Sequence variants of a minibinder against a thioredoxin family protein

Our target is a thioredoxin family protein from Bacillota, with this sequence: MEKQVTLITIVDEQNQKSIELRDLLLDLAELGEKIECKVYARGENSEVEQAIQADKYPIVALLNEKGQYSGVKFHGVPGGHELNSFILALYNLGGQGQAITSEQLEVIKTLDKPTNIKICVSLSCHLCPDVVVSAQRIAIENEYVEAEMIDLANFKAIKDEYKIMSVPAIIINDEKVYFGAKKLDEILSLLKD

We start from this minibinder of 63 residues: DEEKIKEALKRMKKLFDIEKEEDPEMAEDMEKDFDRVMKTILKYLKKLQGDEVNDEYLDFIKQ

Predicted structure:
């Protein structure tokens, strides 16, 4: 890894998945000198909770080398197929990352409005990682963008509120919902209107 | 470090297997996906650490 990545997790002691996530992140931080994991109890540090926009648990957020929230966030233990999503988030934030065209980067950089992307998944969904990775790459390359993986098994209220009938599902700005696998360029088109 | 990679692969195999147990309807499909998922993890663990990784790691996991 070329760049420091900091994993911020806030543990809700009443949420067993929060505890499982903490333990996974501590193990993963041992994989590289440039991976740091910081663990907080819920309510311990309001500044950290605000900086990563902590609103639901389990939670892990990735900070870039400047200690700034990258917009990359996971809500759930990224097991099953989402193991790939988490490893690639580290790879894409911690260096040059996966190949991306200059044209794609230019489109990403044109996004100048606060944007939230929720990617609803199941851990058994083989089509979900590519959508998570693509949405989170947009967040890595643009400070206005937040991209959250949502493991629906932990968030029935989100499934019900947005009437999620299949995964992957993309929720843009808590409003527009799209179903099915989407490539990076297709996600960018949805963000541009 | 080869030993850290092997430990990471063991932990990740466990997390993949736990999901097979928790979603029995998808367990057969996930079993078919196991090699592909673990190969992707191995590829990017190698890239994160700059280490060369070989196919014997996959054999180790299947045991």
């Amino acid at each position: 890894m070329e760049k420091q990545v900091t994993l911020i997790t806030i543990v809700d002691e009443q949420n067993q998945k929060s505890i499982e996530l903490r333990d996974l992140l501590l193990d993963l931080a041992e994989l590289g000198e440039k991976i740091e994991c910081k663990v907080y109890a819920r309510g311990e540090n309001s500044e950290v909770e605000q900086a990563i926009q902590a609103d639901k648990y389990p939670i892990v957020a990735l900070l870039n080398e400047k200690g700034q929230y990258s917009g990359v966030k996971f809500h759930g233990v990224p097991g099953g197929h989402e193991l790939n999503s988490f490893i690639l988030a580290l790879y894409n934030l911690g260096g040059q990352g996966q190949a991306i065209t200059s044209e794609q980067l230019e489109v990403i950089k044109t996004l100048d409005k606060p944007t939230n992307i929720k990617i609803c998944v199941s851990l058994s969904c083989h089509l979900c990682p590519d959508v998570v990775v693509s949405a989170q790459r947009i967040a890595i390359e643009n400070e206005y963008v937040e991209a959250e993986m949502i493991d629906l098994a932990n968030f029935k209220a989100i499934k019900d509120e947005y009437k999620i009938m299949s995964v992957p599902a993309i929720i843009i700005n808590d409003e527009k919902v799209y179903f099915g696998a989407k490539k990076l360029d297709e996600i960018l088109s949805l963000l541009k209107d | 470090d080869e030993e850290k990679i092997k430990e990471a692969l063991k932990r990740m195999k466990k997390l993949f297997d736990i999901e097979k147990e928790e979603d029995p309807e998808m367990a057969e499909d996930m079993e078919k996906d196991f090699d592909r998922v673990m190969k992707t993890i191995l590829k990017y663990l190698k890239k994160l650490q700059g280490d060369e990784v070989n196919d014997e790691y996959l054999d180790f996991i299947k045991q």

Every structure and every change in binding described here is a computational prediction, not an experimental observation.

In the first trial, the mutation is Leu15 to His, and should it be adopted, the target is predicted to be held far more weakly. Leu15 sits on the binder's first helix, against the target's Leu24, Val77 and Leu83. With histidine there, the binder cannot be placed reliably, so we have no new contacts to inspect. A polar ring plausibly suits this greasy patch poorly. We keep the starting design as the parent sequence, the best so far, on which each trial builds.

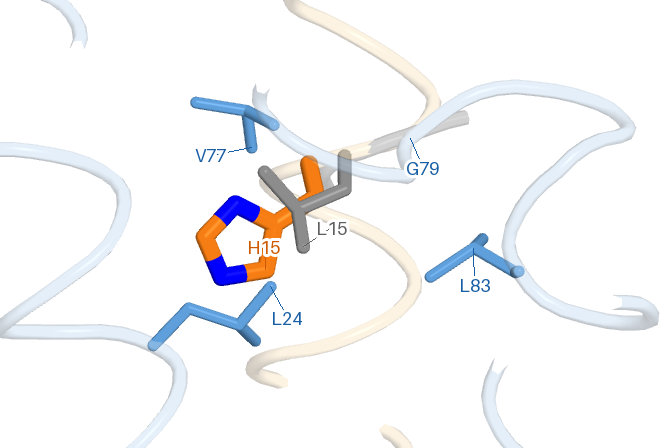
Leu15 to His is laid onto the earlier pose near the target's Leu24, Val77 and Leu83, with the old side chain gray, the new one orange and target residues blue. Dashes in these pictures mark polar contacts in a single prediction; the text goes by what most predictions agree on, which may be fewer bonds.

Next we pair Leu15 to Val with Glu19 to Ile. This mutant should, by prediction, bind the target far less avidly than the parent sequence. Glu19, a turn along the helix from Leu15, lies against the target's loop residues Gly80 and Leu123. Again no trustworthy complex emerges. Both new side chains branch close to the backbone, which helices tend to dislike, but we cannot assign the loss to either mutation. Neither is kept.

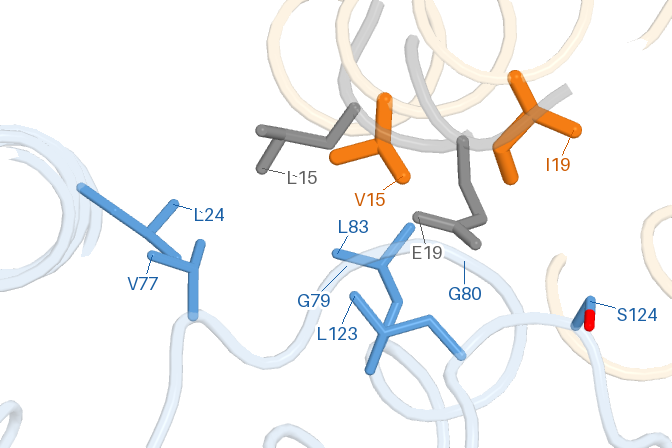
Leu15 to Val and Glu19 to Ile are laid onto the earlier pose near the target's Leu24, Val77, Gly80, Leu83 and Leu123.

On the second helix, introducing Tyr44 to Val increases the binder's computed affinity. The tyrosine rests on the target's Ile87, Leu88 and Tyr91. Valine keeps Ile87 and Tyr91, while elsewhere the binder's Asp33 loses its hydrogen bond to the target's His81. These contacts don't explain a gain, though perhaps a compact hydrophobic group fits more easily against this target helix. Val44 joins the parent sequence.

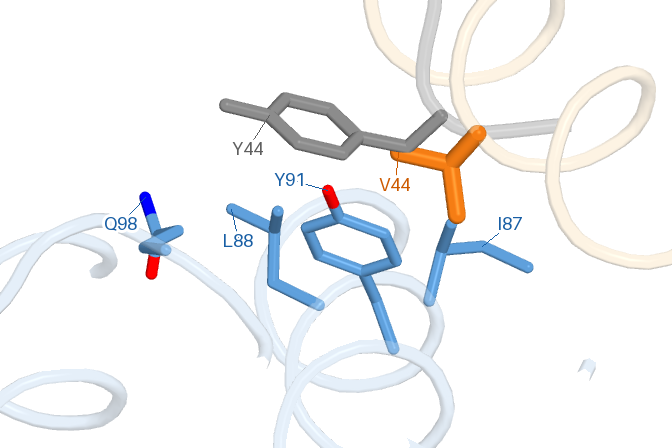
Tyr44 to Val is shown with the target's Ile87, Leu88 and Tyr91.

Further along that helix comes Gln49 to Phe, and once it is in place, the modelled binder binds far more tightly. Glutamine offers a hydrogen bond to the backbone of the target's Leu31. Phenylalanine gives that up and settles among the target's Leu28, Leu31, Gly32 and Ile35. Covering this nonpolar patch with a ring is probably worth more than a hydrogen bond that water could also supply. There are distant shifts too, including a new salt bridge from the binder's Glu22 to the target's Lys17. We carry Phe49 forward.

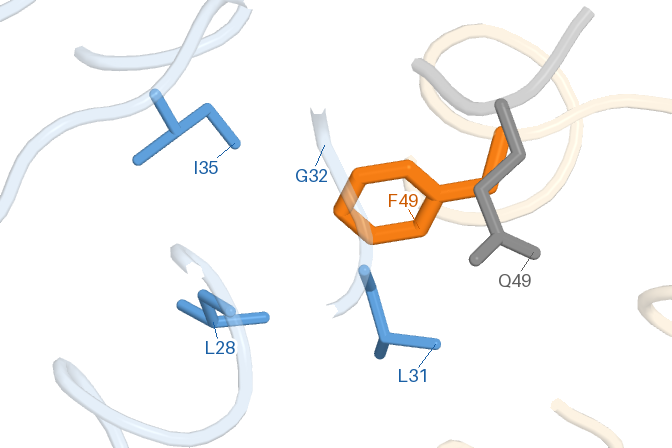
Gln49 to Phe is shown with the target's Leu28, Leu31, Gly32 and Ile35.

Back on the first helix, should Glu7 to Lys be adopted, the target is expected to be held about equally tightly. Glu7 lies beside the target's Asp27, negative against negative, and lysine turns that pairing into a salt bridge. Why so little effect? Water may screen these charges enough that neither the repulsion nor the attraction counts for much. Glu7 stays.

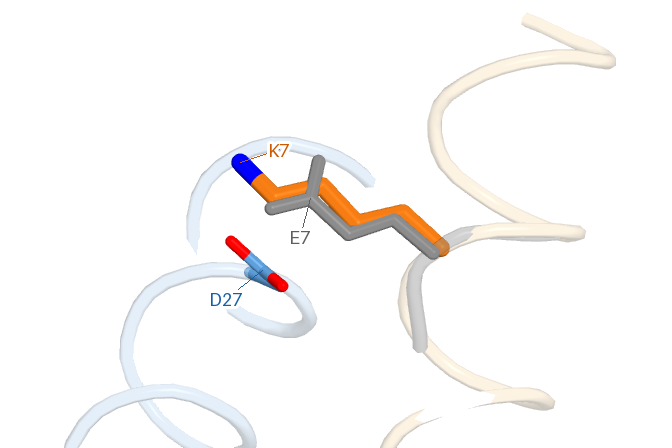
Glu7 to Lys is shown beside the target's Asp27.

Now take Leu45 to Tyr, on the second helix. The prediction is that this mutant should bind far less avidly than the parent sequence. Leucine touches the target's Ile87, and tyrosine keeps that contact while reaching Leu28 and Leu31. Meanwhile the binder's Lys4 loses its salt bridge to the target's Glu30. Touching more residues need not mean fitting better: the ring may crowd the interface, or bury its hydroxyl without a partner. We keep Leu45.

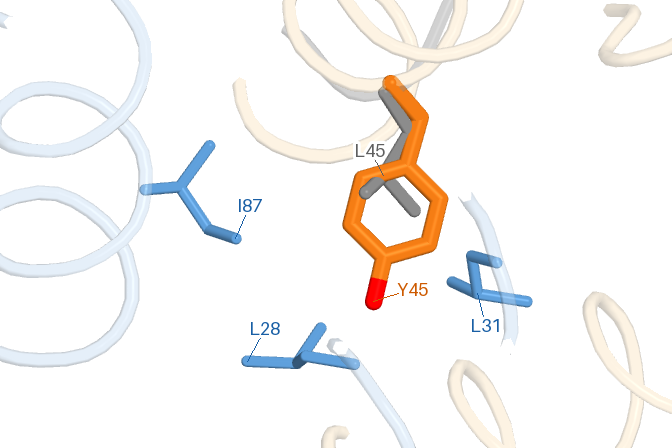
Leu45 to Tyr is shown among the target's Leu28, Leu31 and Ile87.

Introducing Ile18 to Tyr into the first helix leaves predicted affinity essentially unchanged. Isoleucine leans on the target's Lys17, whereas tyrosine only grazes it. That suggests a peripheral contact which contributes little, and the parent sequence stands.

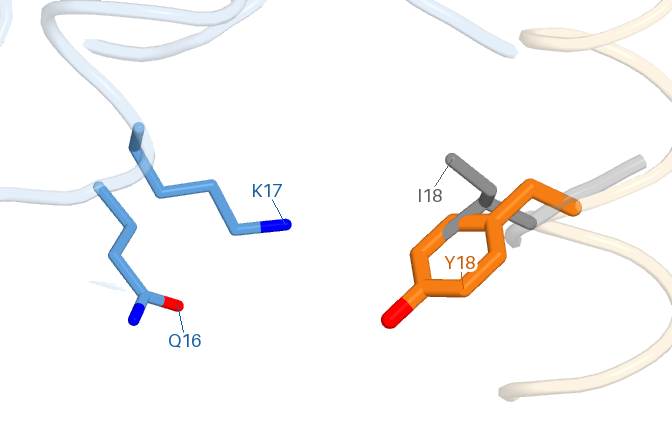
Ile18 to Tyr is shown near the target's Gln16 and Lys17.

With the next mutation, Leu15 to Glu, the binder is predicted to bind much as before. In the current parent sequence, Leu15 is modelled against the target's Lys17, Glu20, Leu21 and Leu83, with a backbone hydrogen bond to Gly80. Glutamate instead touches Leu24 and the like-charged Glu20. Elsewhere some contacts are lost, but the binder's Arg11 gains a hydrogen bond to the backbone of the target's Glu20, and its Met12 reaches the target's Leu28. Such adjustments may compensate. Remember also that histidine was tried in the starting design, where this position had different neighbours. Leu15 remains.

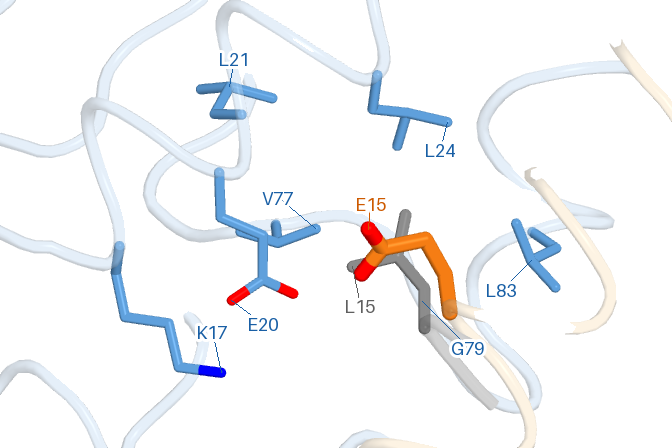
Leu15 to Glu is shown with the target's Lys17, Glu20, Leu21, Leu24 and Leu83.

A turn earlier on the helix, should Arg11 to Ser be adopted, the modelled hold on the target will be weaker. Arginine lies across the target's Leu24 and forms salt bridges with Glu20, Asp23 and Asp27. Serine still touches Leu24 and hydrogen bonds to Glu20, but the salt bridges are gone. This acidic stretch seems to favor a long, positively charged partner, and we retain Arg11.

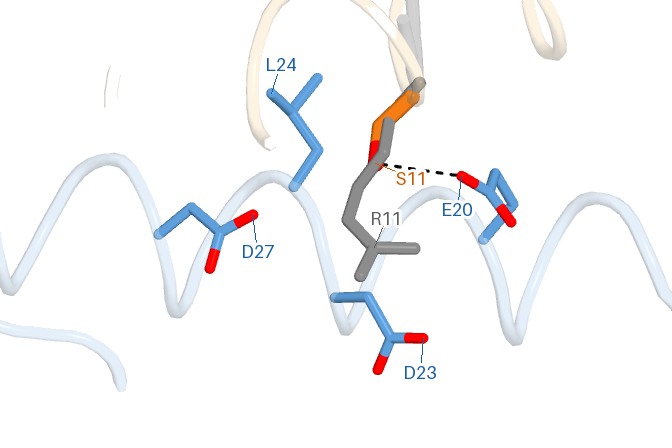
Arg11 to Ser is shown with the target's Glu20, Asp23, Leu24 and Asp27.

The Glu7 to Tyr mutant is expected to bind about as well as the parent sequence does. Tyrosine stays in contact with the target's Asp27 and removes the like charge. Negative, positive and aromatic side chains now all fare similarly here, so position 7 appears to matter little. The mutation is not carried forward.

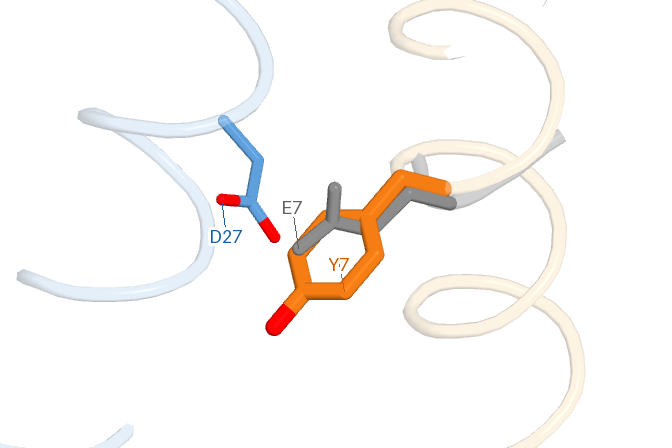
Glu7 to Tyr is shown beside the target's Asp27.

Introducing Ile18 to Leu leaves the computed affinity about where it was. Leucine keeps the contact with the target's Lys17 and adds Gln16, and the binder's Glu22 now rests against Lys17 too. Extra contact with these flexible, polar side chains apparently buys little, so Ile18 stays.

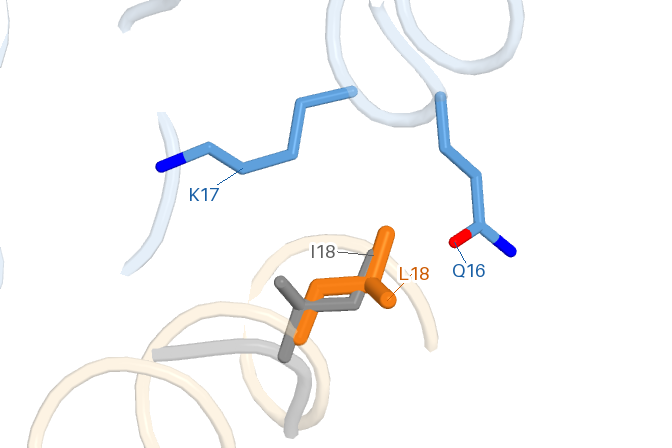
Ile18 to Leu is shown near the target's Gln16 and Lys17.

Once Arg11 to Lys is made, the binder is predicted to bind more loosely. Lysine keeps the target's Leu24 and the salt bridge to Asp27, but loses the bridges to Glu20 and Asp23. The binder's Leu15 also slips away from the target's Glu20. Together with the serine result, this suggests that positive charge alone is not enough, and that arginine's reach and broad guanidinium group serve this surface better. Arg11 is kept.

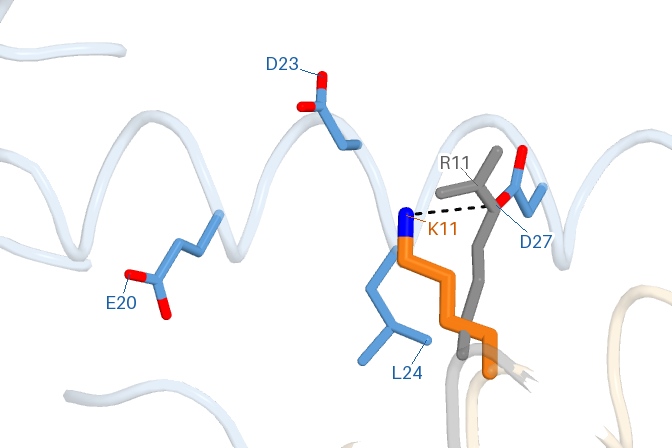
Arg11 to Lys is shown with the target's Glu20, Asp23, Leu24 and Asp27.

Should Leu15 to Ala be adopted, the target will, by prediction, be held about as tightly. Alanine preserves the backbone hydrogen bond to the target's Gly80 and sheds leucine's side-chain contacts. The binder's Met12 and Ile41 pick up the target's Leu28 and Ile87, respectively, while its Leu48 and Phe49 let go of the target's Leu90 and Ile35. As with glutamate, the packing seems to redistribute, so this parent sequence may depend little on the leucine. It goes forward unchanged.

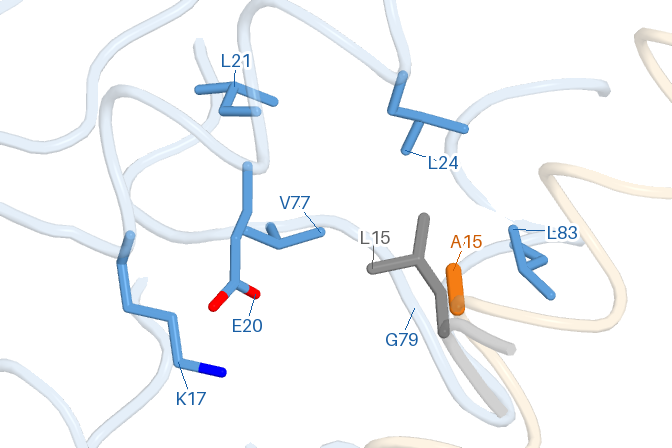
Leu15 to Ala is shown with the target's Lys17, Glu20, Leu21 and Leu83.

Also on the first helix, the Met12 to Phe mutant is computed to bind less avidly than the parent sequence. Methionine lies between the target's Leu24 and Leu83, and phenylalanine touches both and adds Leu28. The contacts alone don't account for the loss. Possibly a flexible chain adapts to the space between these target helices better than a rigid ring does. We stay with Met12.

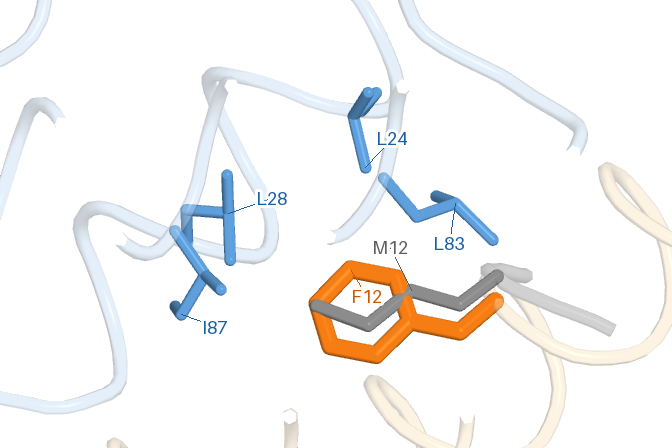
Met12 to Phe is shown among the target's Leu24, Leu28, Leu83 and Ile87.

Introducing Asp1 to Met together with Phe16 to Trp increases the predicted affinity. At the binder's amino terminus, aspartate hardly reaches the target's Leu31, whereas methionine lies against it. On the first helix, tryptophan keeps phenylalanine's contact with the target's Gly80 and extends to His81, although the binder's Leu15 loses its backbone hydrogen bond to Gly80. A nonpolar partner for a leucine could help, as could a broader ring over the loop, but this trial cannot separate the two. Both enter the parent sequence.

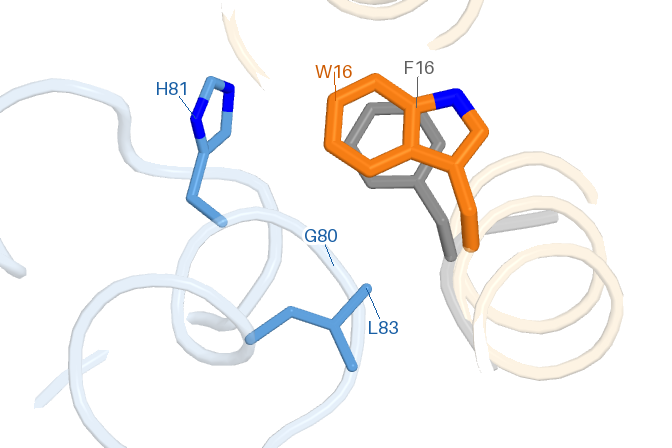
Phe16 to Trp is shown with the target's Gly80, His81 and Leu83.

When Arg11 to Ser and Met12 to Phe are made together, the modelled binder binds more loosely. In this parent sequence, arginine touches the target's Asp23 and Leu24 and forms a salt bridge with Asp27; serine offers just a hydrogen bond to Asp27. Phenylalanine adds the target's Leu24 and Ile87 to methionine's contacts with Leu28 and Leu83. Each mutation was unfavorable alone, and a smaller neighbour for the ring does not appear to rescue the pair. Neither is kept.

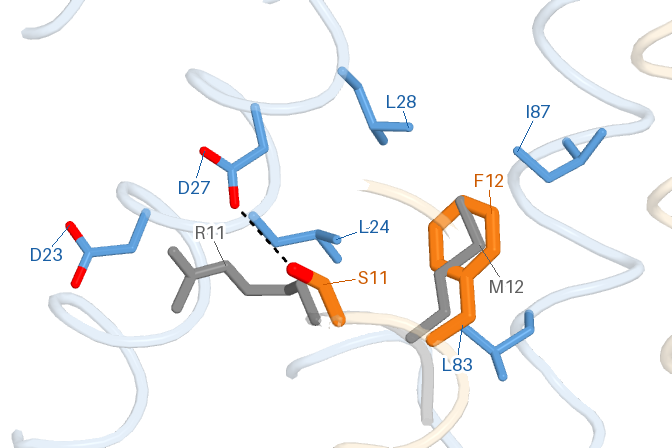
Arg11 to Ser and Met12 to Phe are shown with the target's Asp23, Leu24, Asp27, Leu28, Leu83 and Ile87.

The best design overall therefore carries Asp1 to Met, Phe16 to Trp, Tyr44 to Val and Gln49 to Phe, and is predicted to bind far more tightly than the starting design. Here is its sequence: MEEKIKEALKRMKKLWDIEKEEDPEMAEDMEKDFDRVMKTILKVLKKLFGDEVNDEYLDFIKQ

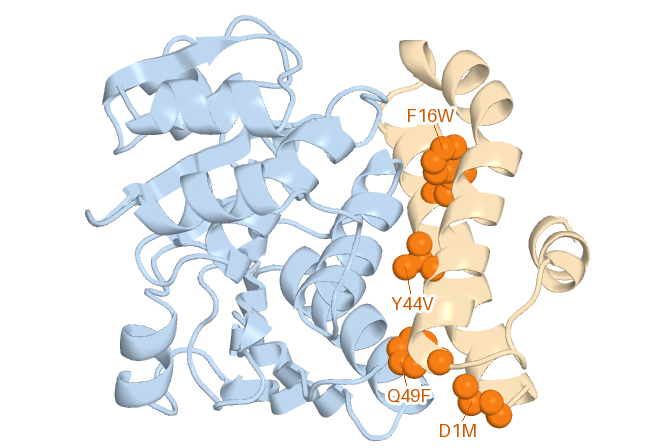
The whole final complex is shown with the target pale blue, the binder pale orange and the side chains that differ from the start as orange spheres.

So what does this target want from a binder? On the binder's second helix, the predictions favor hydrophobic side chains sized to their sites: phenylalanine at 49 for the patch around the target's Leu31 and Ile35, and a compact valine at 44 and leucine at 45 against the target's Ile87. On the first helix, they favor arginine at 11 facing the target's acidic stretch, and flexible methionine at 12 among its leucines. Tryptophan at 16, over the target's Gly80 and His81, and methionine at 1, on its Leu31, are favored as a pair.

Positions 7 and 18 tolerate everything tried. Leucine is a sound choice at 15, where alanine and glutamate are tolerated once Val44 and Phe49 are present, but where histidine, or valine paired with isoleucine at 19, fares very poorly in the starting design. Beyond that, the predictions argue against serine or lysine at 11, a polar glutamine at 49, and bulky rings at 12, 44 and 45, even when those rings touch more of the target.